Interviewer: The target is a DUF3791 domain-containing protein from Clostridia: MDIDKFSAILPMIVAAVTDKIATEYHLDENTAIEKLYSTQLYSYLEDEKTKVWHYSVDKLFDLYKTEIETGKLELPGY

The starting nanobody is: EVQLVESGGGLVQAGGSLRLSCVASGITISNYLMAWYRQPPGNERDWVATILAKYILYADSVKGRFTVSRDNAKNTLYLQMNSLEPEDTATYYCWDFSSEIWGQGTLVTVSS

Predicted structure:
Amino acid sequence: MDIDKFSAILPMIVAAVTDKIATEYHLDENTAIEKLYSTQLYSYLEDEKTKVWHYSVDKLFDLYKTEIETGKLELPGY
Amino acid sequence: EVQLVESGGGLVQAGGSLRLSCVASGITISNYLMAWYRQPPGNERDWVATILAKYILYADSVKGRFTVSRDNAKNTLYLQMNSLEPEDTATYYCWDFSSEIWGQGTLVTVSS
Repeated sequence: MDIDKFSAILPMIVAAVTDKIATEYHLDENTAIEKLYSTQLYSYLEDEKTKVWHYSVDKLFDLYKTEIETGKLELPGY
Repeated sequence: EVQLVESGGGLVQAGGSLRLSCVASGITISNYLMAWYRQPPGNERDWVATILAKYILYADSVKGRFTVSRDNAKNTLYLQMNSLEPEDTATYYCWDFSSEIWGQGTLVTVSS
């Protein structure tokens, strides 16, 4: 995907995942965003070439939760 | 297997309206990054809009005229097209970024 379109789409994905993080962990949105940005998951999510941004919101949240709980990002086949 | 089936295309005069549908199977569209694209005759596919959860983003060329919505019970994505112009003539596709599956498309022809 063209980088200009990706830069417009990525905030939508971040917002959707952040909503689930904030709800699950009872955080305000700014805190939830900061926690997401600190993850290894986010480093893959912001990289268009990894295609991790294609994953469903539920899958992205499950990956986040696993990384927070275990310290490991478990991507299938990456 | 993911399948996407577009419908609702047809011939319409400039200034008219149409509503397109995309019925999905094999995915629950409310969790997935979905898009509408269009391919004008003899041209490449152009992005129209993207939807994820409550968030929607439109191409500048359609903003204010087109509206995306979804019916989760029917697993169906909609594109309401108002104030149609001849340059909106295209085959319209829905797209699932996760499966990378296109539908067959539905033709919209806008006459002047």

Designer: All structures and outcomes here are computed predictions, untested by experiment.

Interviewer: Binder Y55 lies against target M12, A15 and A16 and hydrogen-bonds to D19. What does Y55K do?

Designer: It is predicted to bind far worse. Lysine keeps only the M12 contact and forms no salt bridge with D19. This helical surface probably needs the broad ring.

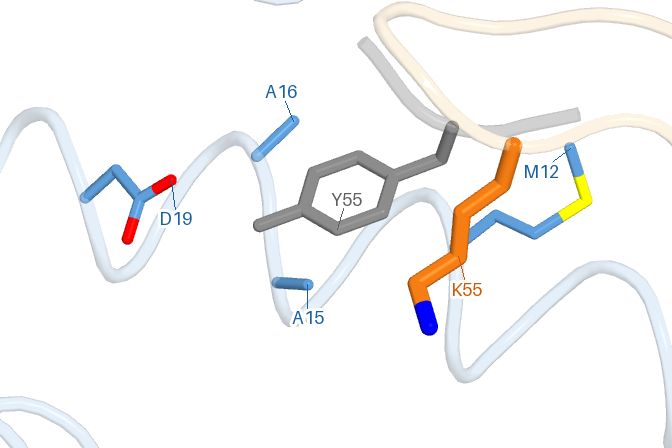
Binder Y55K, with the old side chain gray, the new one orange, and target M12, A15, A16 and D19 blue. Dashes in these pictures mark polar contacts in a single prediction; a bond that most other predictions lack is treated as absent in the text.

Interviewer: What about L57R with S98A? Binder L57 rests on target A8 and M12, while binder S98 grazes target H54.

Designer: The pair comes out far behind in the prediction, with no reliable placement. A charge on that nonpolar patch may be responsible, but neither substitution is isolated.

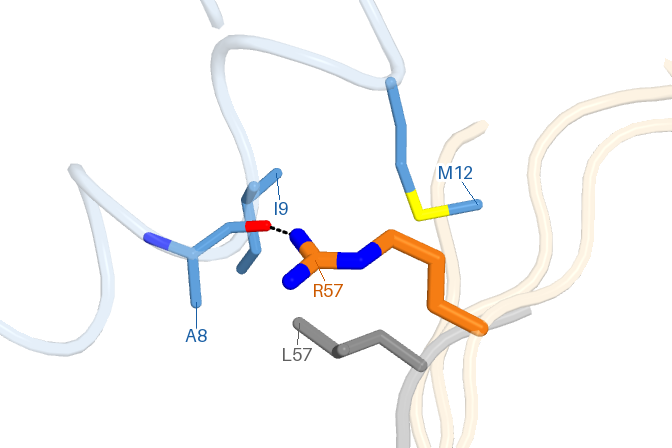
Binder L57R beside target A8, I9 and M12.

Interviewer: Binder L33 touches target I9 and W53. How does L33A fare?

Designer: It is expected to hurt badly. The binding geometry becomes uncertain, but alanine is probably too short to fill the space between those hydrophobic residues.

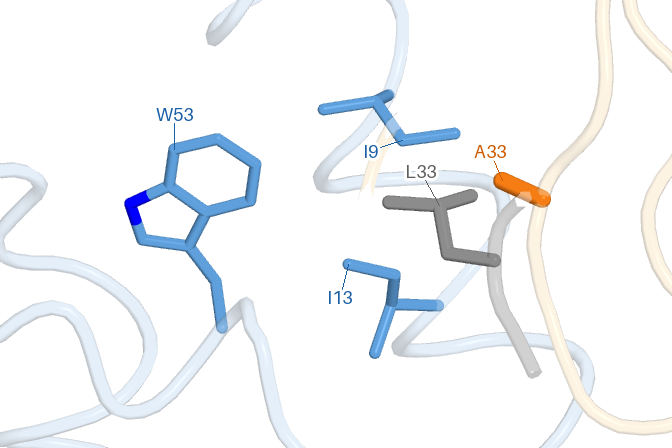
Binder L33A beside target I9, I13 and W53.

Interviewer: And I51L with Y55D? Binder I51 only brushes target M12, on the helix that the tyrosine covers.

Designer: This mutant is predicted to be very harmful and has no dependable pose. Aspartate removes the ring and could repel target D19, though I51L may contribute.

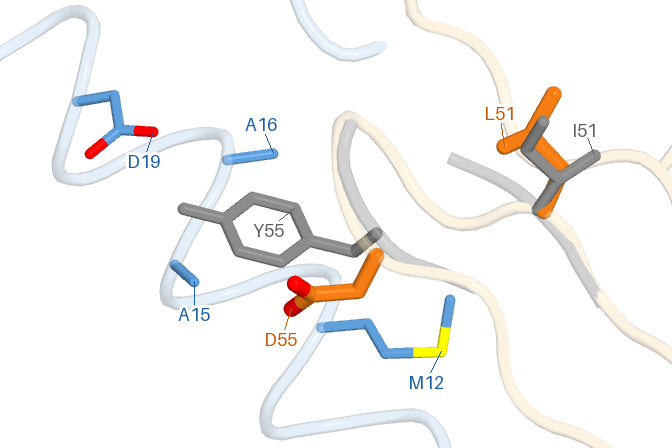
Binder Y55D and I51L laid onto the earlier design's pose, with target M12, A15, A16 and D19.

Interviewer: Binder Y32 sits against target S56. What happens with Y32F?

Designer: It is predicted to be harmless, with no clear gain. Phenylalanine keeps the contact, so the hydroxyl seems dispensable. The starting sequence remains the working design.

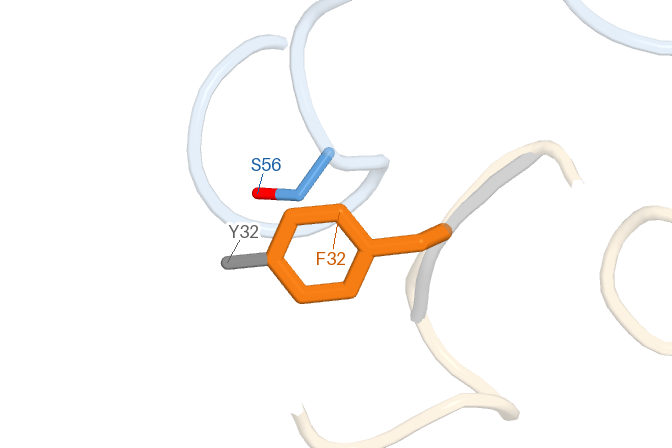
Binder Y32F beside target S56.

Interviewer: Take L52V with K54R, in CDR2. The leucine contacts target M12, I13, A16 and V57, and the lysine hardly reaches target D19.

Designer: The mutant is predicted to bind better and becomes the working design. Valine keeps only M12 and I13, while arginine forms a salt bridge with D19. That charge pairing plausibly outweighs the reduced packing, although the two effects cannot be separated.

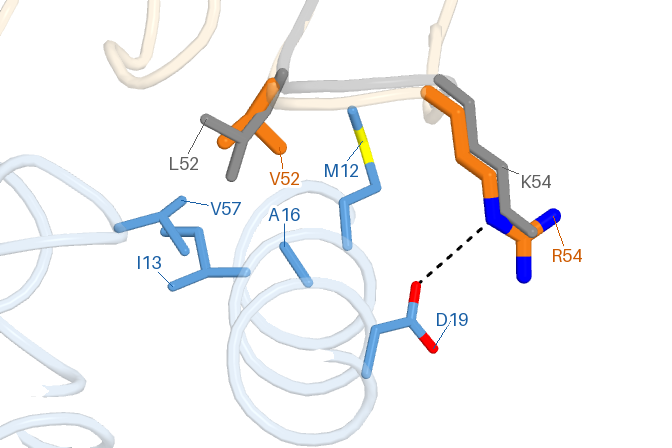
Binder L52V and K54R among target M12, I13, A16, D19 and V57.

Interviewer: What of Y55L with F97T? The tyrosine covers the target's M12 helix; the phenylalanine contacts target M1, W53 and H54, with a backbone hydrogen bond to H54.

Designer: They are predicted to destabilize the complex greatly. Leucine touches only target A15, and threonine keeps just W53 and the backbone bond. Binder N31 also loses target D58. New contacts elsewhere apparently cannot replace two aromatic surfaces.

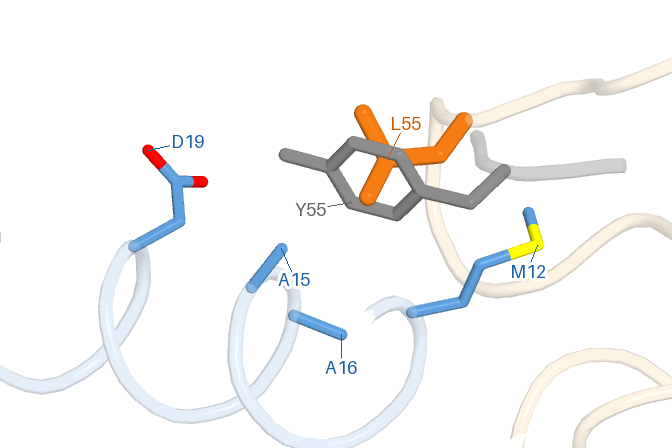
Binder Y55L beside target M12, A15, A16 and D19.

Interviewer: Suppose those rings, on the target's M12 and W53 patches, are replaced through Y55M and F97S?

Designer: Predicted binding is much worse, and no trustworthy arrangement emerges. Flexible methionine and small, polar serine probably cannot reproduce the rings' packing.

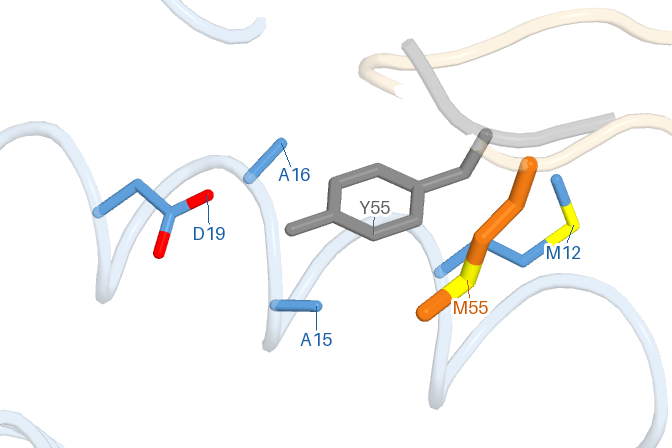
Binder Y55M beside target M12, A15, A16 and D19.

Interviewer: Binder N31 touches and hydrogen-bonds to target D58, and pairs backbones with target V57. What does N31W do?

Designer: It is predicted to be helpful and joins the working design. Tryptophan gives up the D58 hydrogen bond but keeps the backbone pairing and lies across both residues. Binder L33 also gains target I13, and binder S98 pairs backbones with target H54. The large ring may seat the loops more snugly.

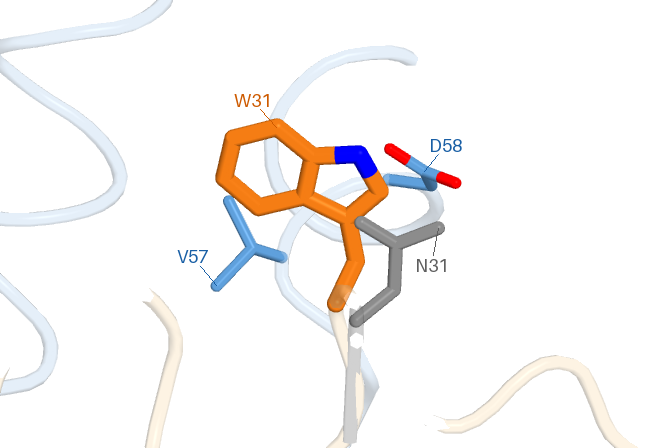
Binder N31W beside target V57 and D58.

Interviewer: Binder L33 now meets target I9, I13 and W53. How about L33I?

Designer: That comes out behind in the prediction. Isoleucine retains only I13, although binder W31 gains target K20. As with alanine, reach seems to matter: isoleucine branches closer to the backbone than leucine does.

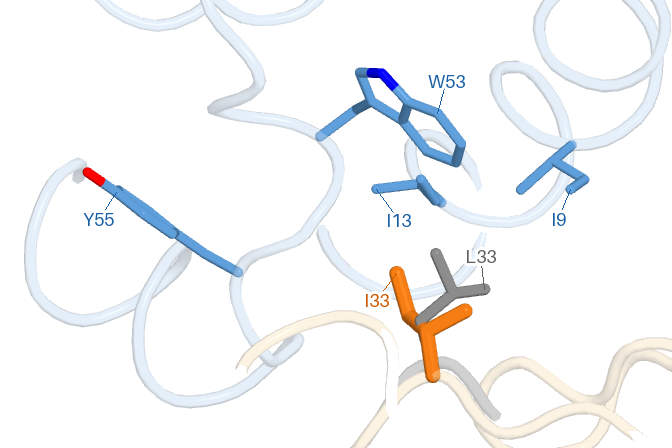
Binder L33I beside target I9, I13, W53 and Y55.

Interviewer: And Y32M with F97P, replacing the ring on target S56 and the one on target M1, W53 and H54?

Designer: Together they are expected to hurt severely, leaving the pose unresolved. Proline removes the aromatic surface and constrains the backbone, which may distort CDR3. Methionine's share is unknown.

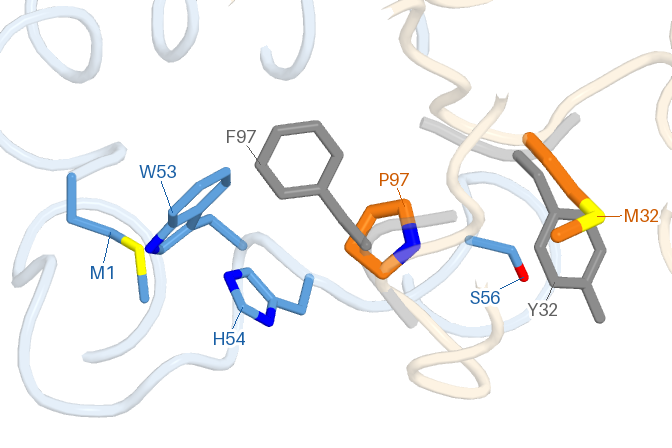
Binder F97P and Y32M with target M1, W53, H54 and S56.

Interviewer: Consider Y32H with S98N. The tyrosine touches target S56, and the serine pairs backbones with target H54.

Designer: These are predicted to stabilize the complex, and both enter the working design. Both contacts persist, and asparagine adds a hydrogen bond to the S56 backbone. Binder W31 gains target K20, while binder F97 loses its bond to target H54. The added bond may explain the gain, but the credit belongs to the pair.

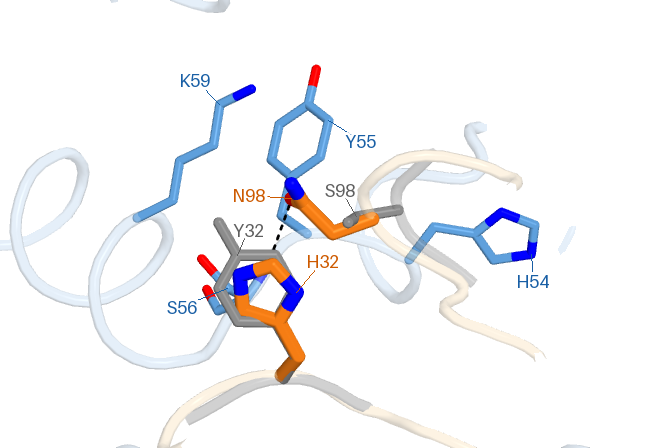
Binder S98N and Y32H with target H54, Y55, S56 and K59.

Interviewer: What about Y55V with F97Q? The old rings still cover the target's M12 helix and its M1, W53 and H54 patch.

Designer: The prediction puts this mutant far behind, without a credible pose. Valine is short and glutamine polar, so lost aromatic packing is again a likely cause.

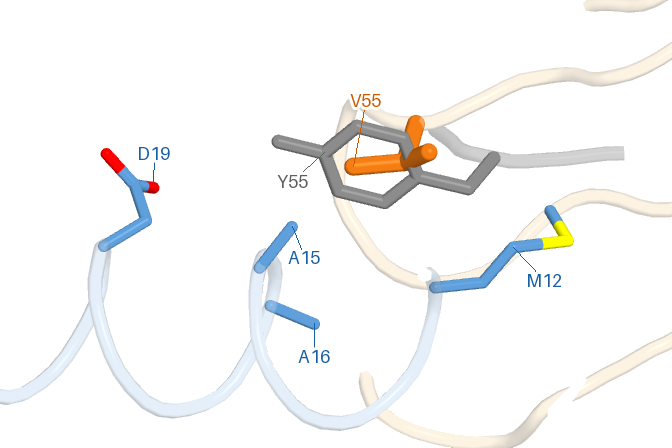
Binder Y55V beside target M12, A15, A16 and D19.

Interviewer: How do W31I and E100N fare? The tryptophan spans target K20, V57 and D58, while the glutamate skims target H54.

Designer: They are predicted to be very harmful, and the new contacts cannot be read reliably. Isoleucine probably covers too little surface, though E100N may also matter.

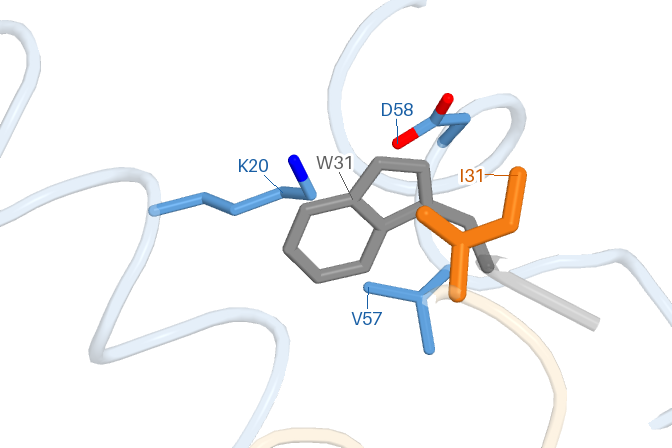
Binder W31I beside target K20, V57 and D58.

Interviewer: And W31T with H32Y, changing that same tryptophan and the histidine on target S56?

Designer: This is predicted to bind far worse. Threonine keeps the backbone bond to target V57 but rests only on D58. Tyrosine still touches S56, yet binder N98 loses its bond there, while binder F97 regains its bond to target H54. Losing the tryptophan's packing is a plausible cause, though not isolated here.

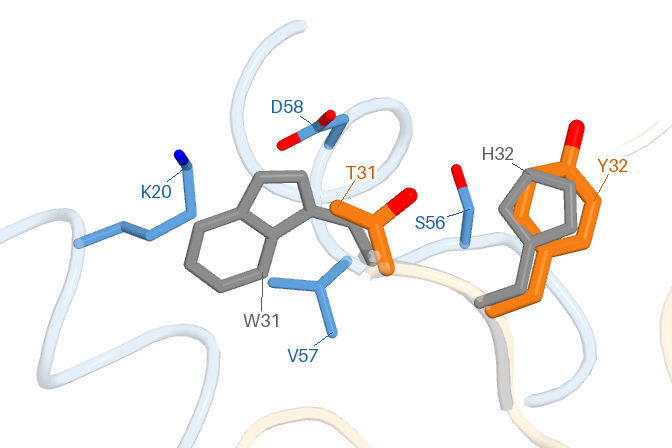
Binder W31T and H32Y with target K20, S56, V57 and D58.

Interviewer: What if V52L and N98S restore the original residues? Valine touches target M12 and I13, and asparagine bonds to the backbone at target H54 and S56.

Designer: That is expected to hurt, so the working design stands. Leucine regains target A16 and V57, but binder Y55 loses target A16 and D19, and binder L33 loses target I13. Serine trades the S56 bond for contact with the target's own Y55. Leucine may crowd its neighbours, and the missing bond may add to the cost.

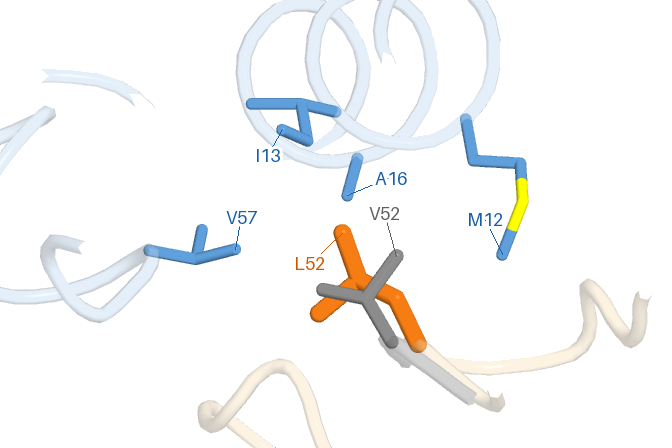
Binder V52L beside target M12, I13, A16 and V57.

Interviewer: Which design is best overall?

Designer: The one carrying N31W, Y32H, L52V, K54R and S98N, which is predicted to bind far better than the start: EVQLVESGGGLVQAGGSLRLSCVASGITISWHLMAWYRQPPGNERDWVATIVARYILYADSVKGRFTVSRDNAKNTLYLQMNSLEPEDTATYYCWDFNSEIWGQGTLVTVSS

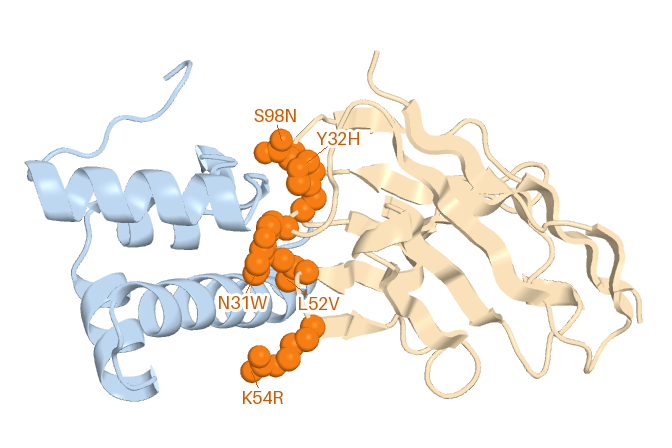
The final complex, with the target pale blue, the binder pale orange and side chains that differ from the start as orange spheres.

Interviewer: What does this target want from a binder?

Designer: The predictions favor well-fitted hydrophobic packing edged with polar bonds. Single substitutions give the clearest support: tryptophan at binder position 31 over target V57 and D58, leucine at 33 against target I9, I13 and W53, and tyrosine at 55 along the target helix from M12 to D19.

Paired substitutions suggest keeping binder F97 and L57 on their largely nonpolar patches, with a compact valine at 52, arginine at 54 facing target D19, and asparagine at 98 reaching the target's S56 backbone. Binder position 32 appears to accept several rings.

The predictions disfavor shortening or rebranching binder L33, putting charge at 55 or probably 57, and exchanging the rings at 31, 55 and 97 for smaller, nonaromatic side chains.